An aspartate sits beside a patch of leucine, isoleucine and phenylalanine on the target, a Brucellaceae protein containing the C-terminal domain of the chromosomal replication initiator DnaA. The starting design, a 69-residue minibinder, lays its second helix across this site. All complexes here are models, and all binding outcomes are predictions drawn from them, not measurements.

Target sequence: MYAAAYSRNTDRAAKALIAKRNADRIEAERERKEQLRLEAKRREQERKEAERKRQEIYHNIIASYREVGMRKADTRLSIRDIVSDAVAGTAFTFDDVVGNRRTRSMCNIRHFAVLSAWAFRPDMSLPAIGRHLGGRDHTTILHSVNLFGFESREQAAAFISLHGREATMARLSKQAA

Starting design: MSAEEKFIEKLEELYEEFLEKLRIILKKGEKTGDPKKVIMQIAGQIAIFQYRLKFLIKKFKKALEEEKQ

Predicted structure:
């Protein structure tokens, strides 16, 4: 009689303990899921705000360039001026750069002239540069620029300014080798 | 306008543009905190300013020669 009563009380205590453990686990999982939802919302808000800030910065930069360009348009260098300077002192002319001659020396100086246009007119798109250079496609312009291995237009401009044509064109022999 | 007056006017415009580009670069650099990128951007703008100045001086020399003829 007493053994049966004790057995039932122990069984009820064990079931109550299991039920409490399950209830605690369910509540902890619910709290974890809520934290994950809040974190996801926070990340999405942060992503949207970062994108909005990038767009605002981009528009402010463009507006700055347009305002300066509109007031100072007559101080901007033409692609012809840059290319003529790039080939100055060689046997080649602006018309040679624009043309379709494909000798090794012509191609190399043309690549440098394209790089110079890219570096010293950072406001001009690749397609726009190509239109000034005999209707060349933007992929042709990009190919010429990429041969020199600069990371940016700014780096290219600084390198050309500091080291000059000969040192800049030497980067082509590393590609050819 | 004389060659000298045109040169000074264009030089002032060029310099003002250069300073404004530097201000934009430095302002963005404070937010990004990438000093290598900021230094490279400044070096690029200095190079472009010097390059444009070279052409401005060439135009000035040409204008002076034309006035003496």
């Amino acid at each position: 009689m007493y053994a049966a009563a004790y057995s039932r009380n122990t069984d009820r205590a064990a079931k109550a303990l299991i039920a409490k453990r399950n209830a605690d686990r369910i509540e902890a999982e619910r709290e974890r899921k809520e934290q994950l939802r809040l974190e996801a919302k926070r990340r999405e808000q942060e992503r949207k705000e970062a994108e909005r800030k990038r767009q605002e910065i981009y528009h402010n930069i463009i507006a700055s360039y347009r305002e300066v360009g509109m007031r100072k348009a007559d101080t901007r260098l033409s692609i012809r001026d840059i290319v003529s300077d790039a080939v100055a002192g060689t046997a080649f002319t602006f018309d040679d750069v624009v043309g379709n001659r494909r000798t090794r020396s012509m191609c190399n100086i043309r690549h440098f002239a394209v790089l110079s246009a890219w570096a010293f007119r950072p406001d001009m798109s690749l397609p726009a540069i190509g239109r000034h250079l005999g209707g060349r496609d933007h992929t042709t312009i990009l190919h010429s620029v990429n041969l020199f291995g600069f990371e940016s237009r700014e780096q290219a401009a600084a390198f050309i300014s500091l080291h000059g044509r000969e040192a800049t064109m030497a980067r082509l022999s590393k590609q050819a080798a | 306008m004389s060659a000298e007056e045109k040169f000074i006017e264009k030089l002032e415009e060029l310099y003002e543009e250069f300073l404004e580009k530097l201000r934009i670069i430095l302002k963005k650099g404070e937010k990004t905190g990438d000093p290598k990128k900021v230094i490279m951007q400044i070096a690029g703008q200095i190079a472009i300013f010097q390059y444009r100045l070279k052409f401005l001086i060439k135009k000035f020399k040409k204008a002076l020669e034309e006035e003496k003829q």

Each candidate is made from and compared with the reference, the best design so far. Mutations are always in the binder.

## Candidate 1

With tyrosine 51 to tryptophan, predicted binding falls far below the reference's. On helix 2, Tyr51 nestles against target Leu77, Ile82, Asp85 and Phe120 and hydrogen-bonds to Asp85. The variant has no reliable placement, probably because tryptophan is bulkier and lacks the hydroxyl.

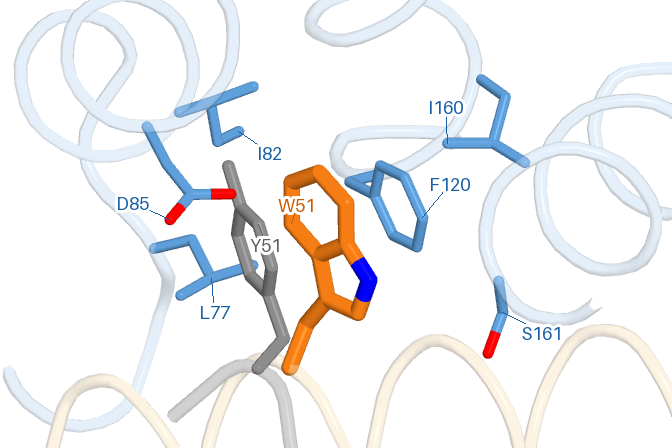
Tyrosine 51 (gray) to tryptophan (orange), with target residues including Leu77, Ile82, Asp85 and Phe120 in blue. Each close-up shows one of several predicted models, with close polar atoms joined by dashes; the text goes by what most predictions agree on, which may be fewer bonds.

## Candidate 2

Modelled binding strength for alanine 47 to leucine is far lower than for the reference. Ala47 rests against target Ala157, and the variant finds no convincing fit. Facing alanines let helices approach closely, so leucine may simply lack room.

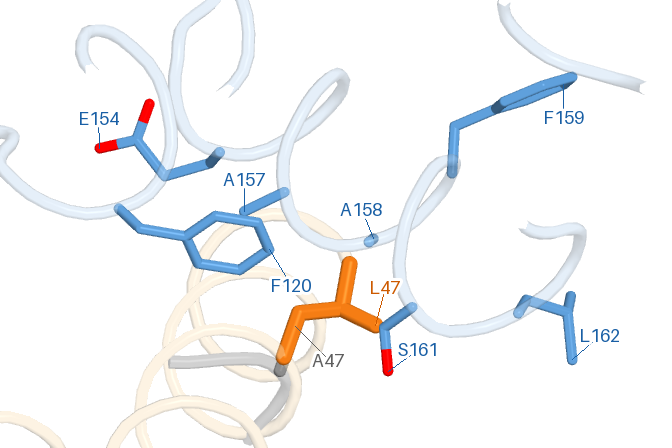
Alanine 47 to leucine, overlaid on the reference pose near target Phe120, Ala157 and Ala158.

## Candidate 3

The affinity predicted for alanine 43 to tryptophan with phenylalanine 55 to tyrosine trails the reference's by far. Ala43 only grazes target Ala158, while Phe55 lies against target Leu77, Asp81 and Asp85. Without a dependable model of the complex, neither helix 2 mutation can be singled out.

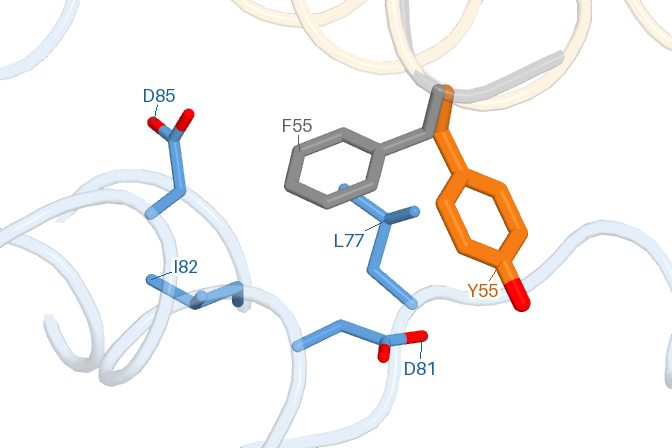
Phenylalanine 55 to tyrosine, overlaid on the reference pose near target Leu77, Asp81 and Asp85.

## Candidate 4

Combining methionine 40 to glutamine, lysine 54 to arginine and phenylalanine 55 to isoleucine is expected to loosen binding greatly. In the reference, Met40 leans on target Glu154 and Gln155, and Lys54 forms a salt bridge with target Asp85. Although arginine keeps the charge, the variant cannot be placed with confidence, leaving the cause unclear.

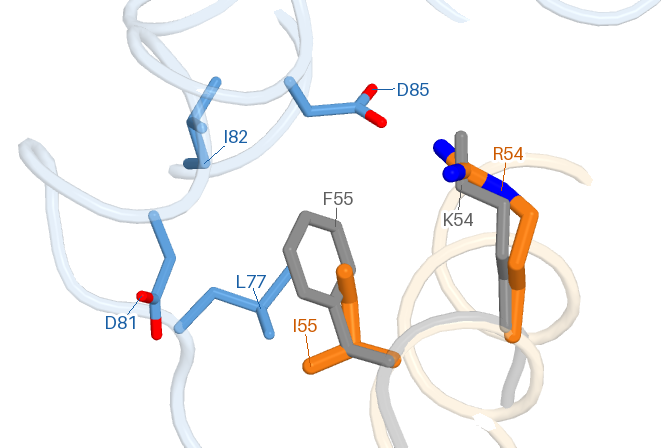
Phenylalanine 55 to isoleucine and lysine 54 to arginine, overlaid on the reference pose near target Leu77 and Asp85.

## Candidate 5

With isoleucine 48 to leucine, arginine 52 to glutamine and phenylalanine 55 to isoleucine, predicted binding underperforms the reference. The binder shifts, and residue 48 moves from target Pro122 to Phe120. Residue 52 still touches target Leu77 but loses its hydrogen bonding to Thr75. Ile55 keeps the phenylalanine's partners, and binder Lys59 gains a salt bridge to target Asp81, apparently too little compensation.

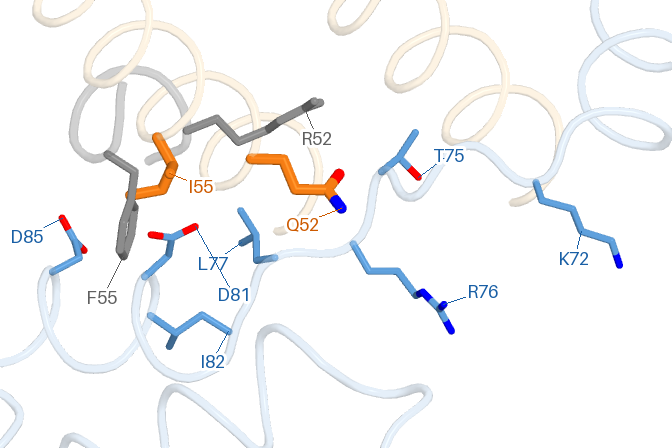
Phenylalanine 55 to isoleucine and arginine 52 to glutamine, near target Thr75, Leu77 and Asp81.

## Candidate 6

Computed binding is much weaker than the reference's with glutamate 13, alanine 43 and alanine 47 all mutated to leucine. Glu13, on helix 1, originally skims target Arg71, Lys72 and Thr75. No trustworthy complex emerges, and Leu47, already damaging alone, could be explanation enough.

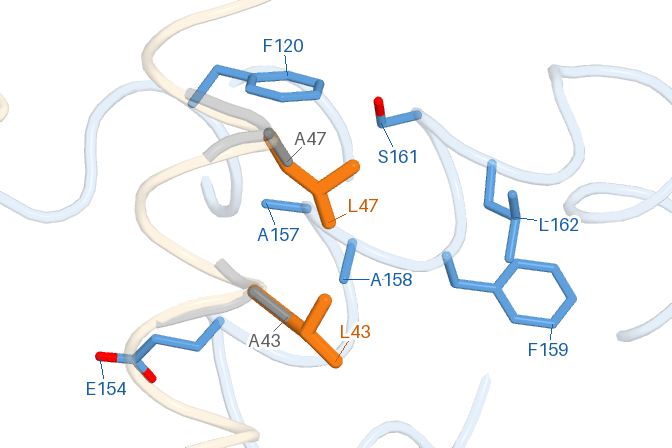
Alanines 47 and 43 to leucine, overlaid on the reference pose near target Ala157 and Ala158.

## Candidate 7

Alanine 47 to phenylalanine with phenylalanine 55 to arginine confers far less predicted affinity than the reference has. The binding geometry becomes uncertain. A ring may crowd target Ala157, and a charged side chain may cover target Leu77 poorly.

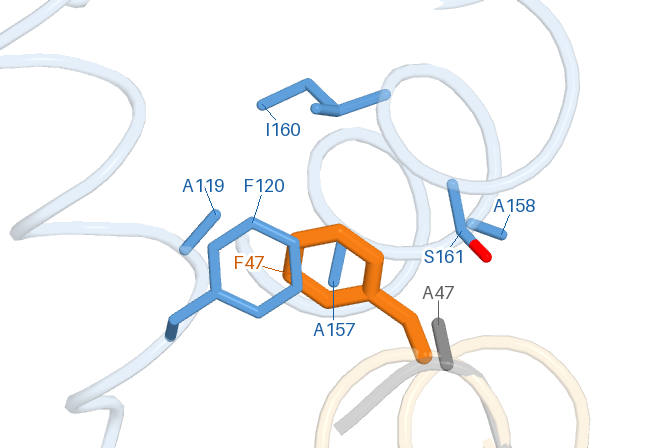
Alanine 47 to phenylalanine, overlaid on the reference pose near target Phe120, Ala157 and Ser161.

## Candidate 8

A variant with glutamate 17 to serine, arginine 52 to leucine and phenylalanine 55 to glutamine is expected to bind far less tightly than the reference. Glu17 of helix 1 originally brushes target Thr75, to which Arg52 hydrogen-bonds. Leucine cannot make such bonds, and glutamine offers target Leu77 less nonpolar surface. Either might explain why no clear binding mode appears.

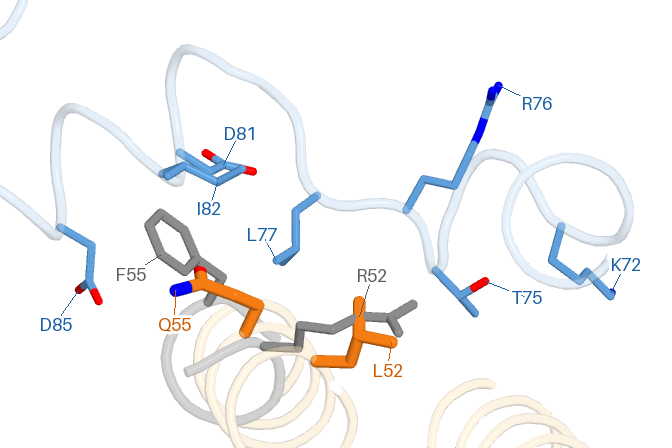
Arginine 52 to leucine and phenylalanine 55 to glutamine, near target Thr75, Leu77 and Asp85.

## Candidate 9

With glutamate 13 to alanine, arginine 52 to glutamine and lysine 59 to histidine, predicted binding outperforms the reference, and all three carry forward. Gln52 retains contact with target Leu77 and a hydrogen bond to the Thr75 backbone, though not its side chain. Ala13 and His59 only graze the target. The binder shifts, and its Lys58 loses the salt bridge to target Asp85. These contacts do not explain the gain.

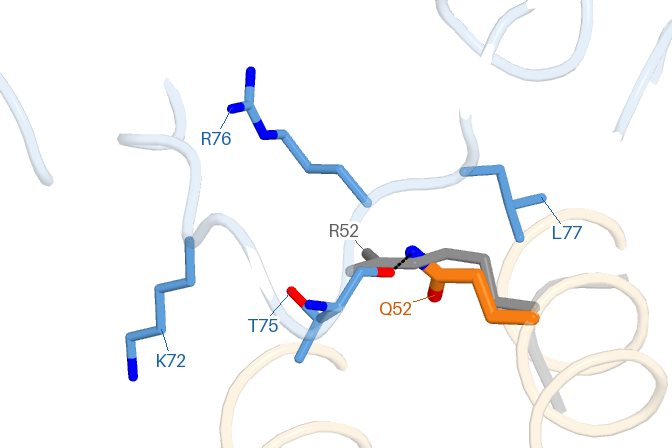
Arginine 52 to glutamine, near target Thr75, Arg76 and Leu77.

## Candidate 10

Predicted binding strength for alanine 47 to isoleucine with lysine 54 to glutamate is far below the new reference's. The variant has no settled position. Plausibly, isoleucine crowds target Ala157 while glutamate turns attraction to target Asp85 into repulsion.

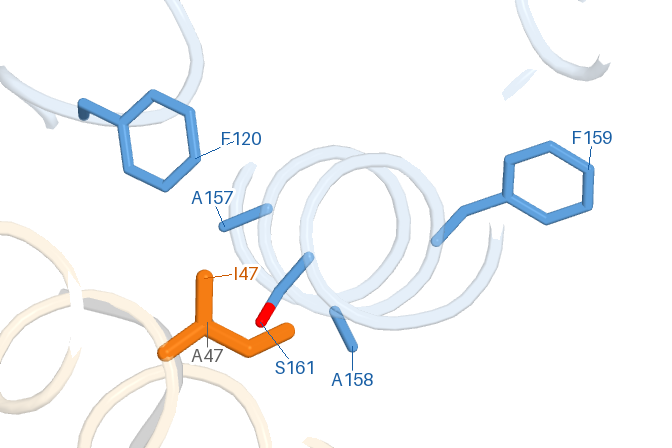
Alanine 47 to isoleucine, overlaid on the reference pose near target Phe120 and Ala157.

## Candidate 11

The affinity computed for glutamine 52 to methionine with lysine 54 to isoleucine trails the reference's. Met52 touches target Thr75 and Leu77 without the backbone hydrogen bond, and Ile54 gives up the Asp85 salt bridge with no lasting replacement. These polar losses may outweigh a new contact between binder Glu16 and target Tyr65.

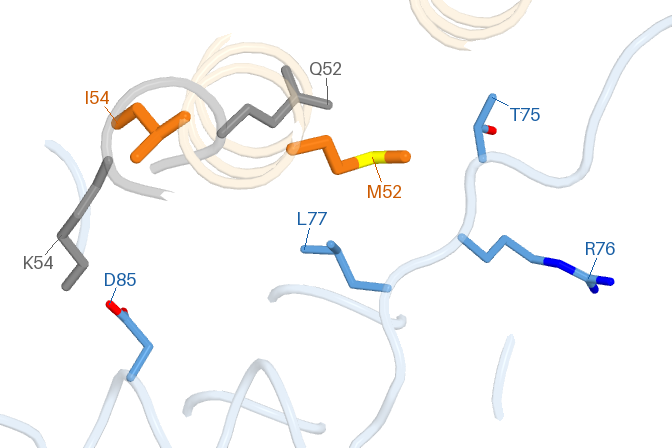
Glutamine 52 to methionine and lysine 54 to isoleucine, near target Thr75, Leu77 and Asp85.

## Candidate 12

Phenylalanine 55 to tyrosine, now alone, is expected to bind far less tightly than the reference. The ring stays against target Leu77 and Asp81 and hydrogen-bonds to Asp81, but leaves Asp85. The binder shifts, bringing its Ile48 against target Ala157. Accommodating the hydroxyl seems to cost more than the new bond repays.

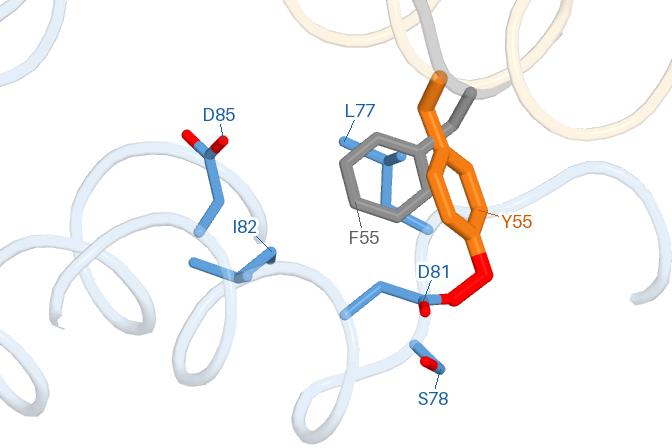
Phenylalanine 55 to tyrosine, near target Leu77, Asp81 and Asp85.

## Candidate 13

With alanine 43 to tyrosine and phenylalanine 55 to valine, predicted binding roughly parallels the reference, which stays. Tyr43, like alanine, merely skims target Ala158, and Val55 reaches only target Leu77. Binder Lys54 loses its salt bridge, while binder Leu19 meets target Ile61, so gains and losses may cancel.

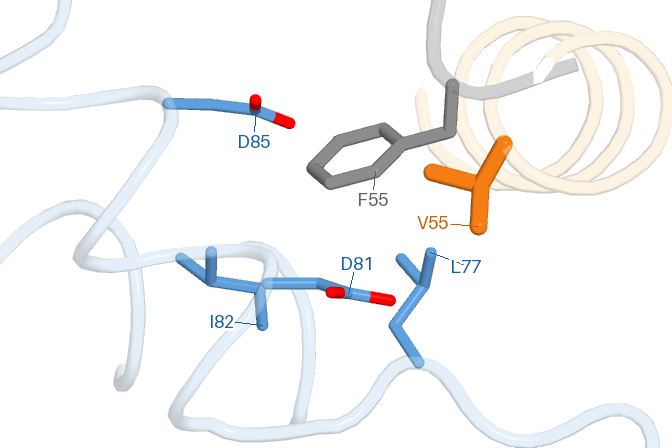
Phenylalanine 55 to valine, near target Leu77, Asp81 and Asp85.

## Candidate 14

Modelled binding is far weaker than the reference's for isoleucine 48 to tyrosine, tyrosine 51 to isoleucine and lysine 54 to histidine. The original residues engage target Pro122, the Leu77 patch and Asp85. No credible complex remains, perhaps because packing and polar bonds are disturbed together.

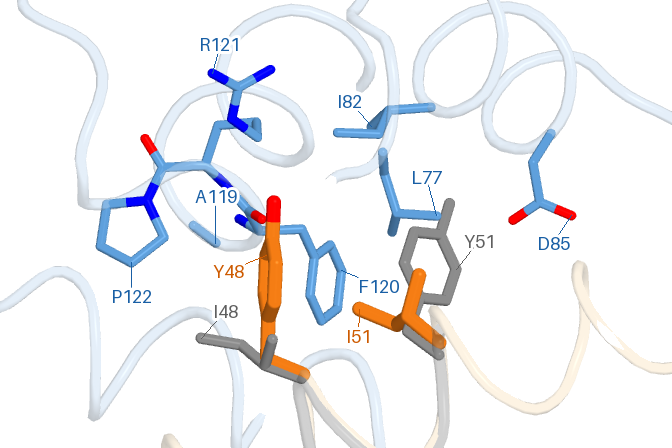
Tyrosine 51 to isoleucine and isoleucine 48 to tyrosine, overlaid on the reference pose near target Asp85, Phe120 and Pro122.

## Candidate 15

The affinity predicted for glutamate 12 to asparagine exceeds the reference's, and the mutation is kept. Neither side chain at this helix 1 position holds a contact with the target. Elsewhere, binder Glu16 meets target Tyr65 and binder Gln41 meets target Glu154, suggesting an indirect effect.

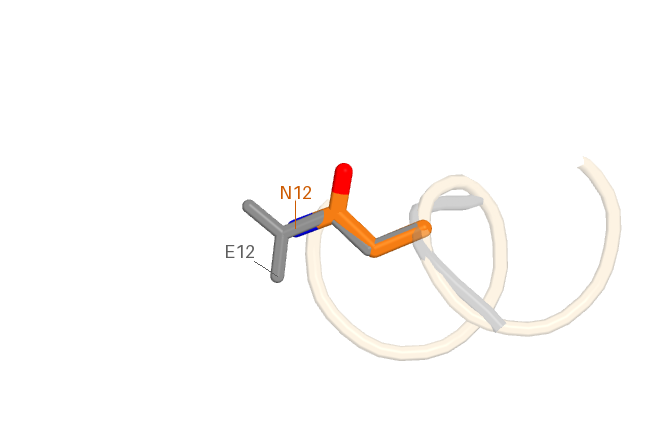
Glutamate 12 to asparagine, with the earlier binder overlaid on the new pose and no target residue close enough to draw.

## Candidate 16

A variant with glutamate 9 to valine and methionine 40 to threonine is expected to bind more tightly than the reference, and replaces it. Where Glu9 of helix 1 hardly reaches target Arg71, Val9 sits against target Tyr65. Thr40 keeps methionine's partners, target Glu154 and Gln155. The new nonpolar contact may help, but neither mutation is tested alone.

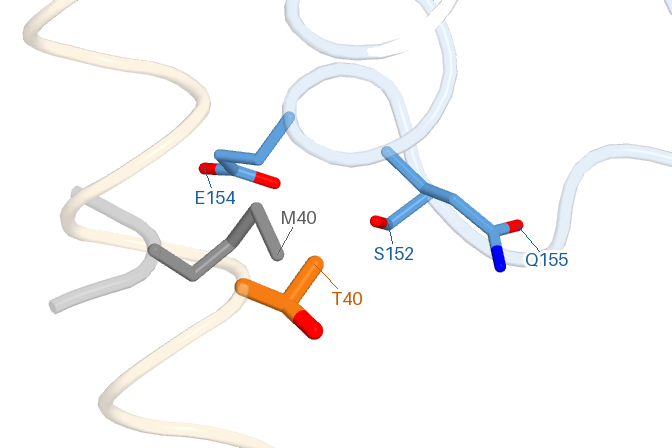
Methionine 40 to threonine, near target Ser152, Glu154 and Gln155.

## Candidate 17

With glutamine 52 to tyrosine, predicted binding about matches the reference, so glutamine stays. The ring lies along target Thr75, Arg76 and Leu77, trading the hydrogen bond to Thr75's backbone for one to Phe120's. Binder Glu16 also pairs with target Arg66, with no evident net benefit.

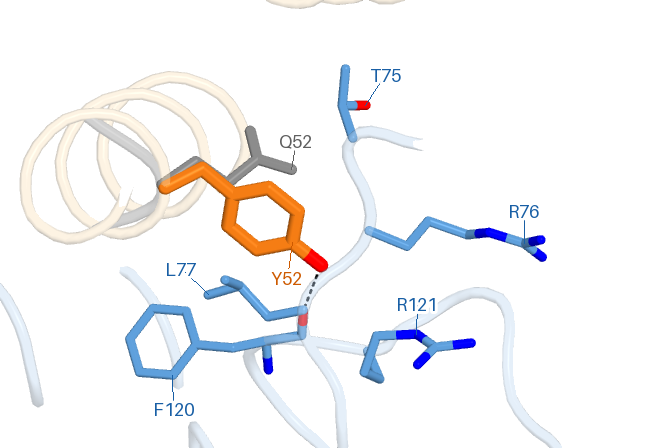
Glutamine 52 to tyrosine, near target Thr75, Arg76, Leu77 and Phe120.

## Candidate 18

Computed binding strength for leucine 14 to isoleucine with glutamate 16 to proline is about level with the reference, and neither is kept. Residue 14 still touches target Thr75, and residue 16 has no stable partner before or after. Binder Lys10 gains a hydrogen bond to the target's Asp74 backbone, and binder Glu17 settles against Thr75, possibly offsetting proline's strain on helix 1.

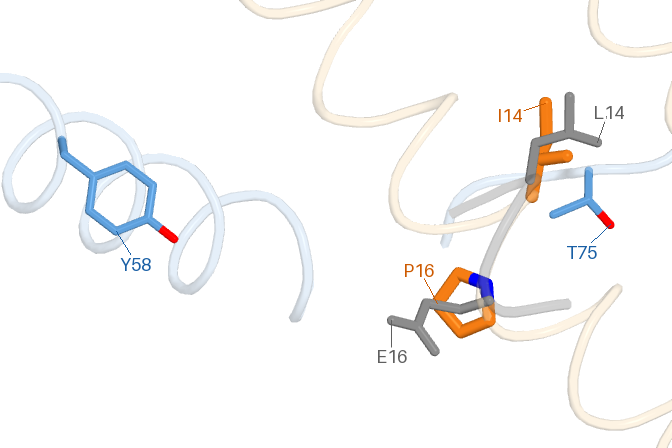
Leucine 14 to isoleucine and glutamate 16 to proline, with target Tyr58 and Thr75.

## What the target wants

The best design is candidate 16, predicted to bind far better than the start, with a confidently modelled interface. It carries Val9, Asn12, Ala13, Thr40, Gln52 and His59.

Final sequence: MSAEEKFIVKLNALYEEFLEKLRIILKKGEKTGDPKKVITQIAGQIAIFQYQLKFLIKHFKKALEEEKQ

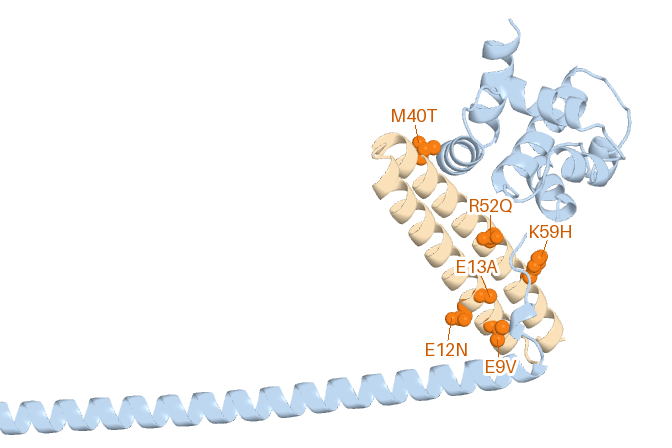
The final complex, with the target pale blue, the binder pale orange and side chains that differ from the start as orange spheres.

The predictions favor preserving the middle of binder helix 2: small Ala47 against target Ala157, and Tyr51 with its ring on the hydrophobic patch and its hydroxyl at target Asp85. Around them, binder Ile48 covers target Pro122, and binder Gln50 hydrogen-bonds to target Ser161. Lysine suits position 54, although one candidate loses its salt bridge at no net cost. Position 55 favors a nonpolar side chain on target Leu77: phenylalanine, or valine in one combination. Position 52 accepts glutamine or tyrosine, both of which bond to the target backbone.

The predicted gains come mostly from the periphery, in candidates that each remove a helix 1 glutamate. One also sets valine against target Tyr65 and threonine beside target Glu154. The predictions disfavor bulk at position 47, replacing Tyr51, polar or charged groups at position 55, and making positions 52 and 54 nonpolar together.